How does a small protein grip a surface that is rich in acidic side chains yet broken up by aromatic and aliphatic patches? Charged and polar groups need partners when they lose their water, while the greasy patches favor close packing. That is the problem posed by this site on the HicB-like antitoxin of toxin-antitoxin system domain-containing protein, from unclassified Candidatus Melainabacteria.

The target sequence is MKNNKKQKVEEYLDLPYSFIVTPEEDNNKIYYVCRIAELPGCLSHGKTPVEAQKNIKDAMYDWIESALVDGYEIPKPLTESEKRITLRIPGTLETKIKLQAKNENKSLNQFIVDKLRYA

The starting design, a helical minibinder of 71 residues, is MKLEEKKERYKEKLDKNKDPEMEKFKEELKKLIDMAEDGKKIFEAFGNLAEAAKSKKGLKILIKSAEEQLQ

Predicted starting complex, target first:
Amino acid sequence: MKNNKKQKVEEYLDLPYSFIVTPEEDNNKIYYVCRIAELPGCLSHGKTPVEAQKNIKDAMYDWIESALVDGYEIPKPLTESEKRITLRIPGTLETKIKLQAKNENKSLNQFIVDKLRYA
Amino acid sequence: MKLEEKKERYKEKLDKNKDPEMEKFKEELKKLIDMAEDGKKIFEAFGNLAEAAKSKKGLKILIKSAEEQLQ
């Protein structure tokens, strides 16, 4: 079974990409185009905004599959972009926050991010 | 993969749809594919080609989008 590639594509389909739906006109009839902001050229369409959004999954599948075949990097959603920083902290503080993170069932990284976000 | 090989691969995807009513749209897309100067531009313009090729409306939308991206 060829589940590995299909599973990889489906993992991207569940990510929180940004949808843009715009009306367009063809021969005096209005239709809707759905685009994925992070995936250039990924488009679907429909007679209603809901139909255009329903069709975007097939377009995303095709786009992502093509990227894998062509060897292009697939952009992550903007909300999932992470930046790496390097922190120097006292060893006693490191020990303390590791214990606190463990008590909350969080990774050290998640514990630090949460503390900064809600500080 | 070389640029001309990528161009031929996308053209082959278009020719899988044998509907004669779509032929003029397919020929227009082939011209746009030939205009591309690198493989990344082809991918960004035509990455969802198989989905778009399911209907005449999809092909028309893809042509418009590709013209904007390749110009």

Nothing here is measured: structures and effects on binding are all model predictions.

At the start, binder helix 1 lies against target S66, D70 and Y72. Helix 3 follows the target from Y72 to D58, and helix 4 covers strands bearing target E24, D26, Y31, L43 and H45. Each step makes replacements in the running best binder, and they are carried forward only if the design improves.

Problem: What comes of E to H at position 51, in helix 3, with K to R at position 64, in helix 4?

Solution: The pair is predicted to be harmless but no improvement, so it is not kept. Binder H51 trades a like-charge encounter with target D58 for a hydrogen bond. Binder R64 retains the salt bridge to target E24 and adds a hydrogen bond to Y31. These attractive contacts do not explain the lack of gain.

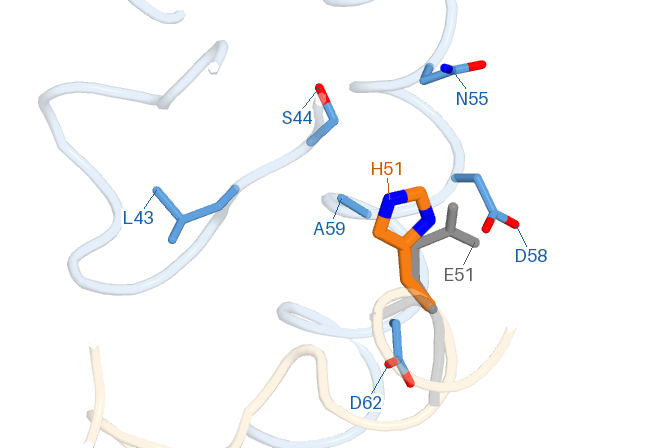
E to H at position 51 near target S44, D58 and D62, with the old side chain gray, the new one orange and target residues blue. In every panel, a dashed line is a polar contact in that particular model; some don't hold up in repeat predictions, and the text doesn't count them.

Problem: How does the binder take R to K at position 9, in helix 1, and S to Y at position 55, in a loop?

Solution: This step is predicted to be very harmful. Binder R9 originally forms a salt bridge with target D70, and binder S55 grazes target H45. The variant cannot be placed reliably, so a shortened reach and a crowded loop are only possible explanations.

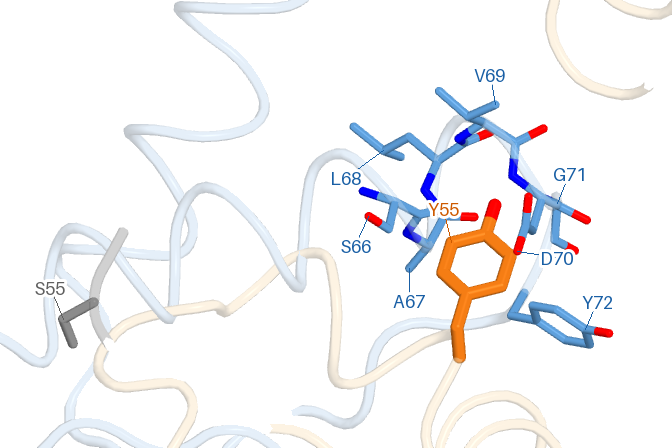
S to Y at position 55, overlaid on the earlier pose, with target S66 through Y72 drawn.

Problem: What about K to R at position 40 and E to L at position 44, both in helix 3?

Solution: They are predicted to be harmless, leaving the running best unchanged. Like lysine, binder R40 rests against target Y72 and hydrogen-bonds to it through the backbone. Position 44 only brushes target P40 and G41 either way, which may explain the indifference.

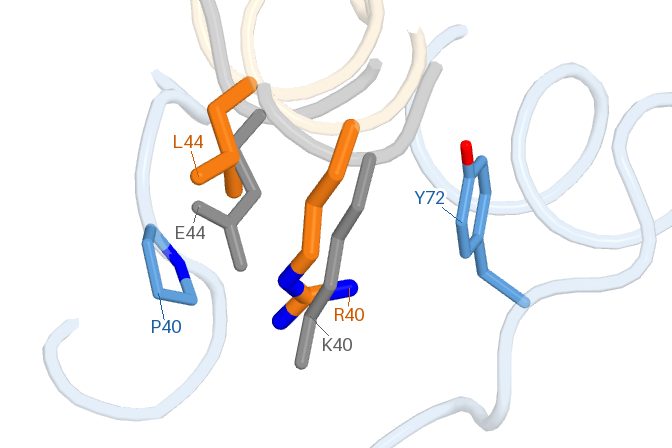
K to R at position 40 and E to L at position 44, with target P40 and Y72.

Problem: What follows from K to T at position 40 with K to E at position 64?

Solution: The combination is predicted to be harmful, and its binding geometry is uncertain. Glutamate replaces a lysine paired with target E24, plausibly turning attraction into repulsion. The shorter threonine may also cover less of target Y72.

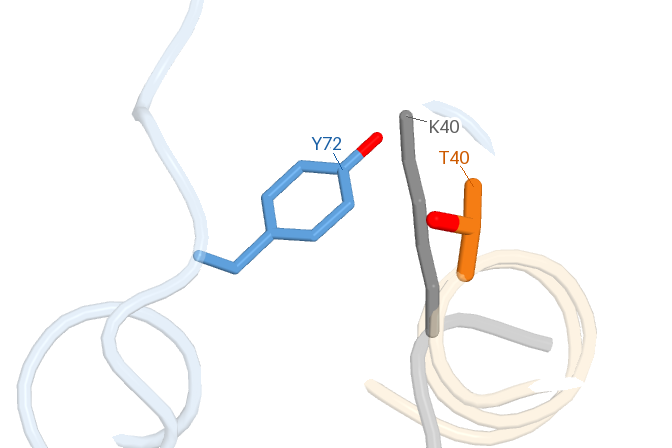
K to T at position 40, with target Y72.

Problem: How do G to R at position 47, in helix 3, and K to Y at position 64 fare?

Solution: Together they are predicted to be harmful, with no dependable structure to inspect. Binder G47 approaches closely enough for a backbone hydrogen bond to target S66, so arginine may not fit. Tyrosine, meanwhile, cannot supply the charge that pairs with target E24.

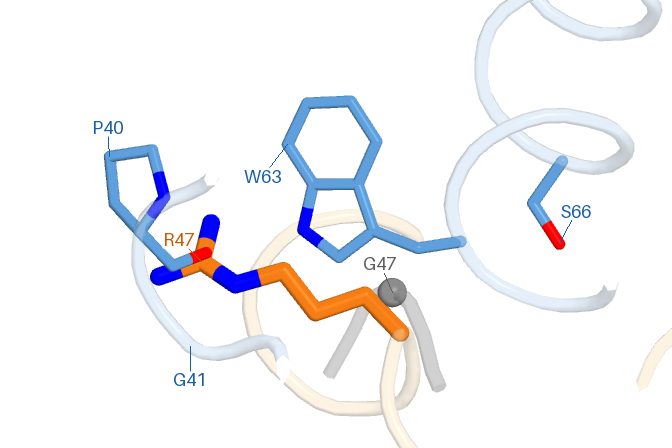
G to R at position 47, with target P40, G41, W63 and S66.

Problem: What happens with E to D at position 44 and L to K at position 49, both in helix 3?

Solution: These replacements are predicted to be very harmful, and the complex is left undefined. Binder E44 hardly meets the target, while binder L49 bonds to target D62 through its backbone. Lysine has the same backbone, so the trouble might instead lie in the binder's own packing.

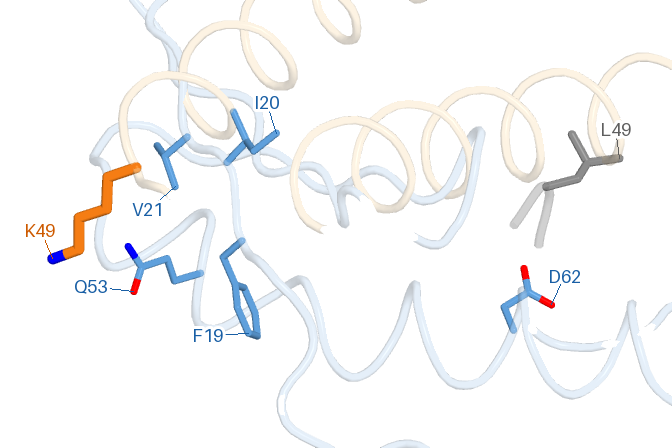
L to K at position 49, overlaid on the earlier pose, with target F19, I20, V21, Q53 and D62.

Problem: What if helix 1 receives Y to N at position 10 and K to N at position 13?

Solution: The change is predicted to be severely harmful. Binder Y10 and K13 start with hydrogen bonds to target D70 and S66, respectively. Asparagine may be too short to span those gaps, although no trustworthy pose is available to check this.

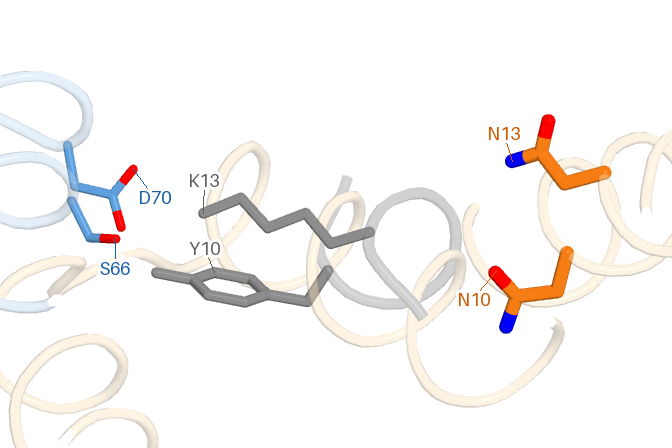
Y to N at position 10 and K to N at position 13, overlaid on the earlier pose, with target S66 and D70.

Problem: What does N to S at position 48, in helix 3, do alone?

Solution: It is predicted to be harmless, with no gain to carry forward. Serine keeps the hydrogen bond to the backbone of target L43 and adds one to that of G41. Packing against target D62 disappears, as does the bond from binder G47 to target S66, so gains and losses may cancel.

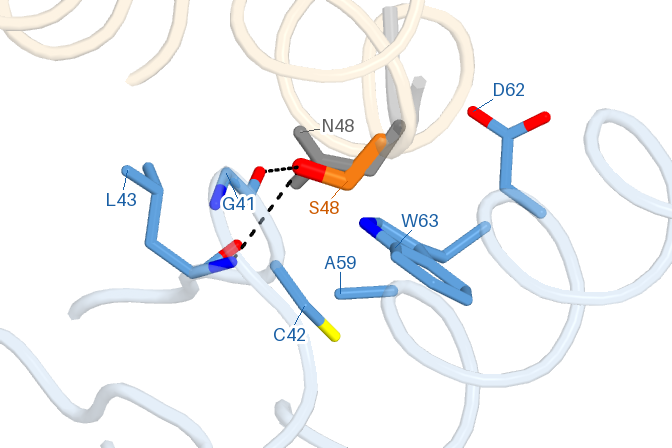
N to S at position 48, with target G41, L43, A59 and D62.

Problem: What is the effect of K to Y at position 13 with K to R at position 40?

Solution: This pair is predicted to be harmful and yields no reliable arrangement. Since binder R40 is tolerated in an earlier pairing, suspicion falls on position 13, where a rigid ring may not reproduce lysine's hydrogen bond to target S66.

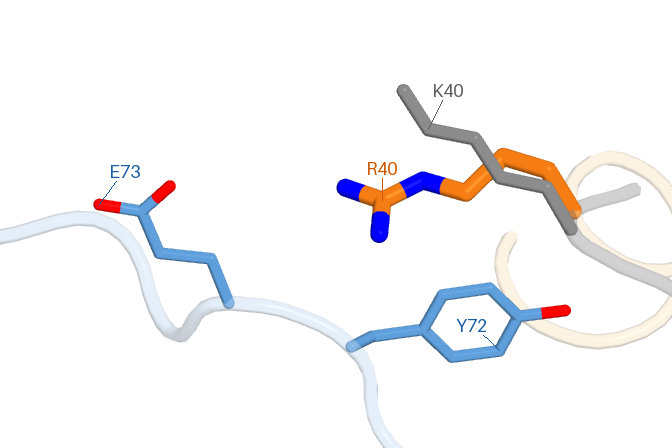
K to R at position 40, with target Y72 and E73.

Problem: How about K to W at position 6, in helix 1, and G to L at position 58, in helix 4?

Solution: The step is predicted to be very harmful. Binder K6 originally hydrogen-bonds to target Y72, and binder G58 lightly touches target H45. Added bulk could obstruct either spot, but the variant's placement is too uncertain to say.

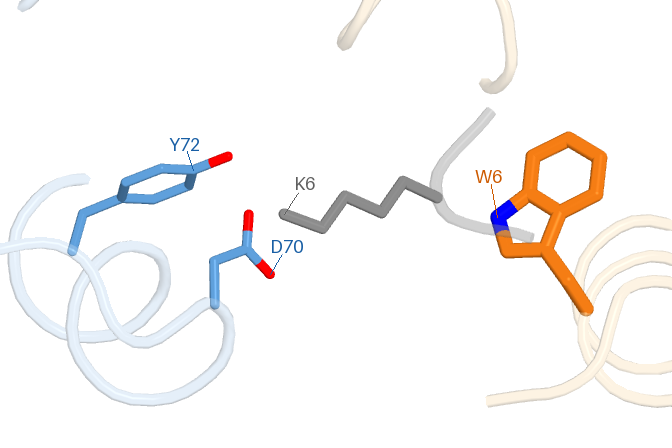
K to W at position 6, overlaid on the earlier pose, with target D70 and Y72.

Problem: What comes of F to N at position 43, in helix 3, and K to L at position 57, in helix 4?

Solution: The pair is predicted to be helpful, and both enter the running best. Binder N43 gives up phenylalanine's packing against target W63 and S66, but still touches A67 and Y72 and hydrogen-bonds to the A67 backbone. Binder L57 loses the salt bridge to target D26 and instead lies against D26 and Y31 as well as H45. Leucine plausibly suits that aromatic patch, though the credit cannot be divided.

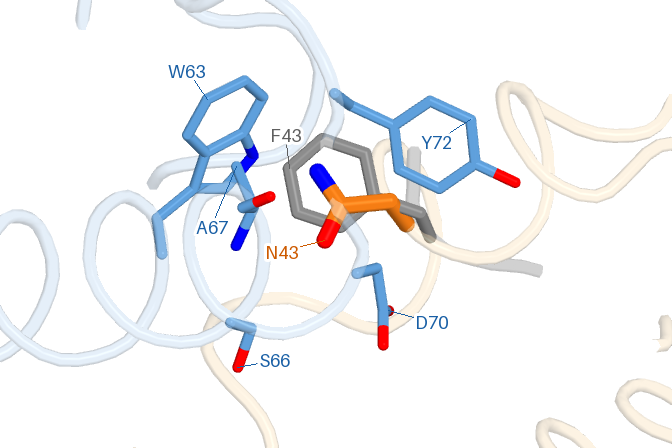
F to N at position 43, with target W63, S66, A67 and Y72.

Problem: What follows from K to M at position 13 with S to D at position 65, in helix 4?

Solution: They are predicted to be harmful. Binder D65 gains a salt bridge to target R35 and packs against L43, while methionine loses lysine's faint touch on target S66. Elsewhere, helix 1 gains hydrogen bonds to target S66, but binder G47 loses its own and binder E51 leaves target D58. A new salt bridge is no guarantee of a better design.

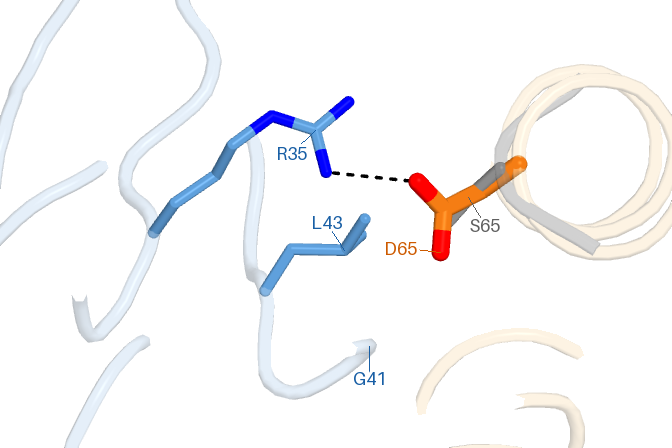
S to D at position 65, with target R35, G41 and L43.

Problem: How do K to R at position 6 and L to H at position 57 fare?

Solution: This combination is predicted to be harmful, which the contacts do not explain. Binder R6 adds a salt bridge and a hydrogen bond with target D70, and binder H57 keeps leucine's target neighbors D26, Y31 and H45. Perhaps the more polar histidine is costlier to bury.

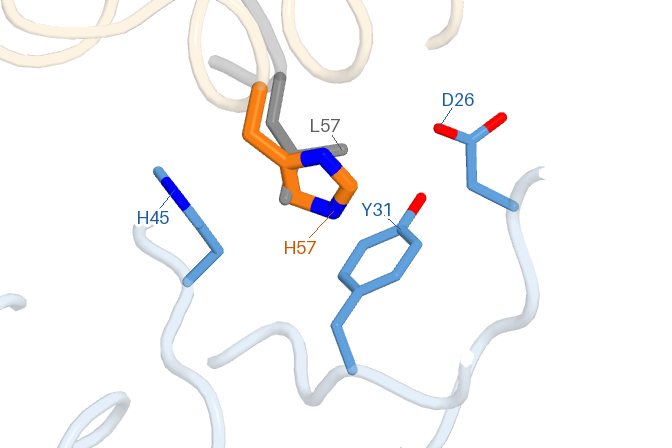
L to H at position 57, with target D26, Y31 and H45.

Problem: What does I to L at position 61, in helix 4, do alone?

Solution: The replacement is predicted to be harmless, and the running best stays as it is. Packing shifts from target Y31 to V33, while target L43 and H45 remain covered. This patch seems to accept either aliphatic shape.

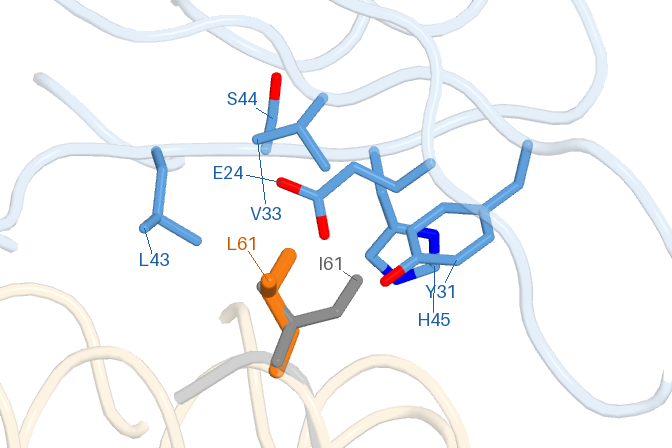
I to L at position 61, with target Y31, V33, L43 and H45.

Problem: What if helix 3 takes N to L at position 43 and E to R at position 51?

Solution: The result is predicted to be harmless but no better, so neither is retained. Leucine recovers packing against target W63 and S66 at the cost of the hydrogen bond to A67. Arginine removes the like-charge encounters with target D58 and D62, but forms no salt bridge and loses contact with A59. These trades may balance.

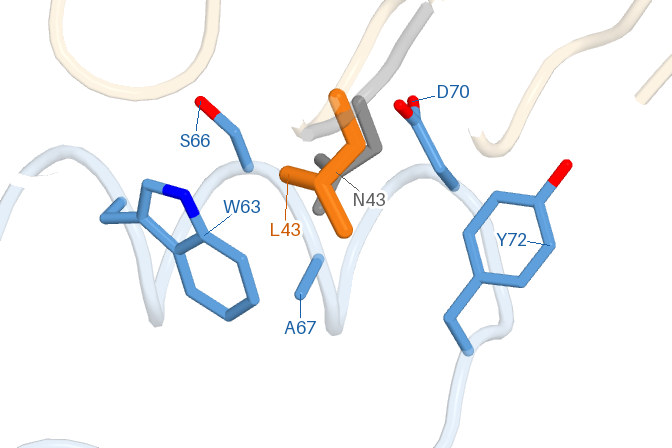
N to L at position 43, with target W63, S66, A67 and Y72.

Problem: What happens when I to L at position 42, in helix 3, accompanies N to S at position 48?

Solution: Together they are predicted to be helpful, and both are carried forward. Position 42 has no lasting target contact before or after. The hydrogen bond from position 48 moves from the backbone of target L43 to that of G41. Binder K54 gains a salt bridge to target D58, and binder E51 no longer crowds the charge of target D62. Serine alone is neutral in an earlier design, so the gain may reflect internal repacking by binder L42 or the changed background.

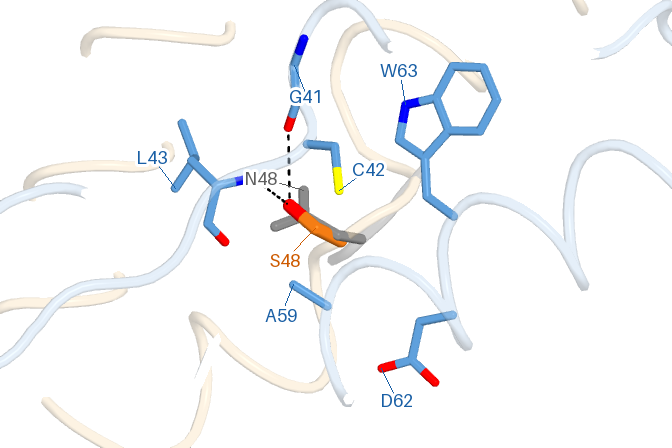
N to S at position 48, with target G41, C42, L43 and A59.

Problem: What is the effect of A to N at position 52, in helix 3?

Solution: It is predicted to be helpful and joins the running best. Alanine makes no steady contact, whereas asparagine packs against target L43 and hydrogen-bonds to its backbone and to target H45. Binder Q69 also settles against target P40 and G41, although the salt bridge from binder K54 is lost. Here the credit belongs to a single replacement, probably because its amide reaches polar groups on the target strand.

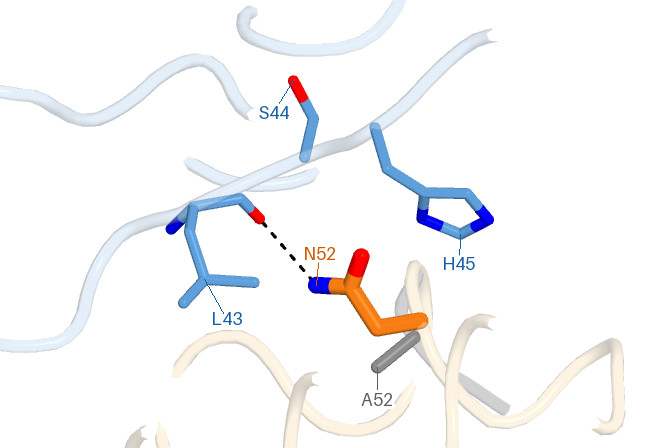
A to N at position 52, with target L43, S44 and H45.

Problem: How does the binder take G to K at position 39, in helix 3, with I to L at position 61?

Solution: This step is predicted to be helpful, and both replacements stay. Binder K39 lies against target D70, giving up glycine's backbone bond to Y72, while binder L61 again reaches target V33. Binder K6 takes over from R9 in the salt bridge to target D70, and binder N43 switches a hydrogen bond from target A67 to Y72. Leucine's earlier neutrality points toward lysine near an acidic residue, but this step does not isolate it.

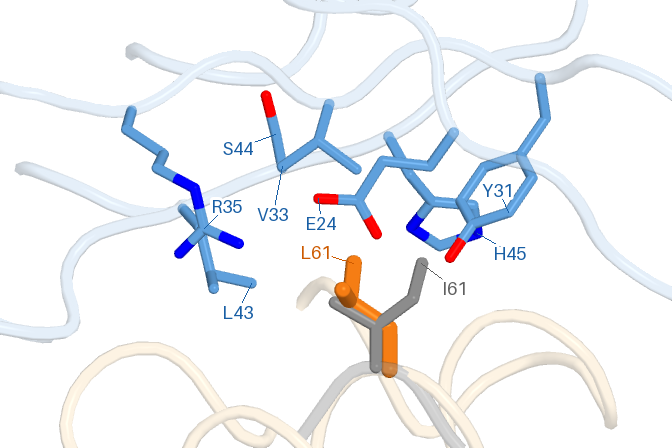
I to L at position 61, with target Y31, V33, R35, L43 and H45.

Problem: What about G to M at position 47 and G to Q at position 58?

Solution: The pair is predicted to be very harmful. Methionine loses glycine's backbone-to-backbone hydrogen bond with target W63 and finds no stable contact. Binder Q58 does reach target H45 and the L43 backbone, but the whole binder shifts, and its K6 loses target S66 and D70. One or both glycines probably allow an approach that larger residues prevent.

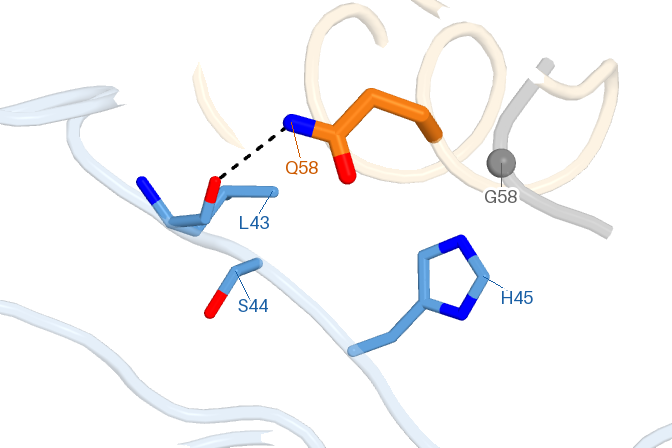
G to Q at position 58, with target L43, S44 and H45.

The best design overall is MKLEEKKERYKEKLDKNKDPEMEKFKEELKKLIDMAEDKKKLNEAFGSLAENAKSKLGLKLLIKSAEEQLQ

It carries the new binder residues K39, L42, N43, S48, N52, L57 and L61. It is predicted to be far better than the start, and its interface is modelled with confidence.

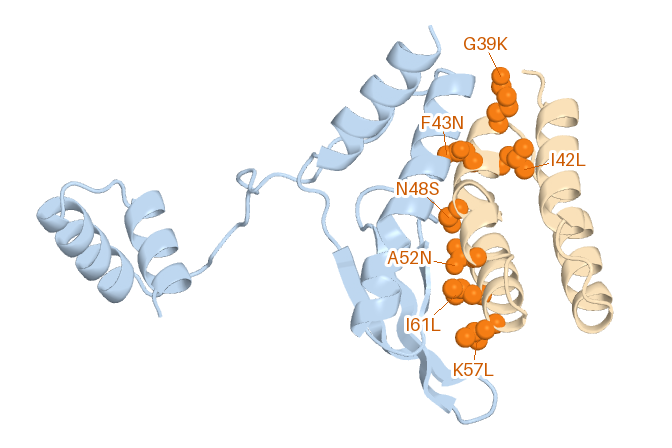
The final complex, with the target pale blue, the binder pale orange and side chains that differ from the start as orange spheres.

What, then, does this target want? Along its strands, the predictions favor an amide at binder position 52 to bond with target L43 and H45, the clearest individual gain. Beside it, they favor aliphatic side chains at positions 57 and 61 over target Y31, V33, L43 and H45, bordered by positive charges at positions 60 and 64 for target D26 and E24.

Along the target's helix, the favored design places lysines at positions 6 and 39 near target D70, tyrosine at position 10 toward target S66, and asparagine at position 43 between target S66 and Y72, though leucine there is tolerated in one pairing. A small polar residue at position 48 reaches the backbone of target G41.

The predictions disfavor bulk at binder glycines 47 and 58, loss of positive charge at position 64, replacement of binder K13, and shorter side chains on the contact face of helix 1. Lysine at position 49 and tyrosine at position 55 are also suspect. All these cautions come from paired replacements, so each remains an inference.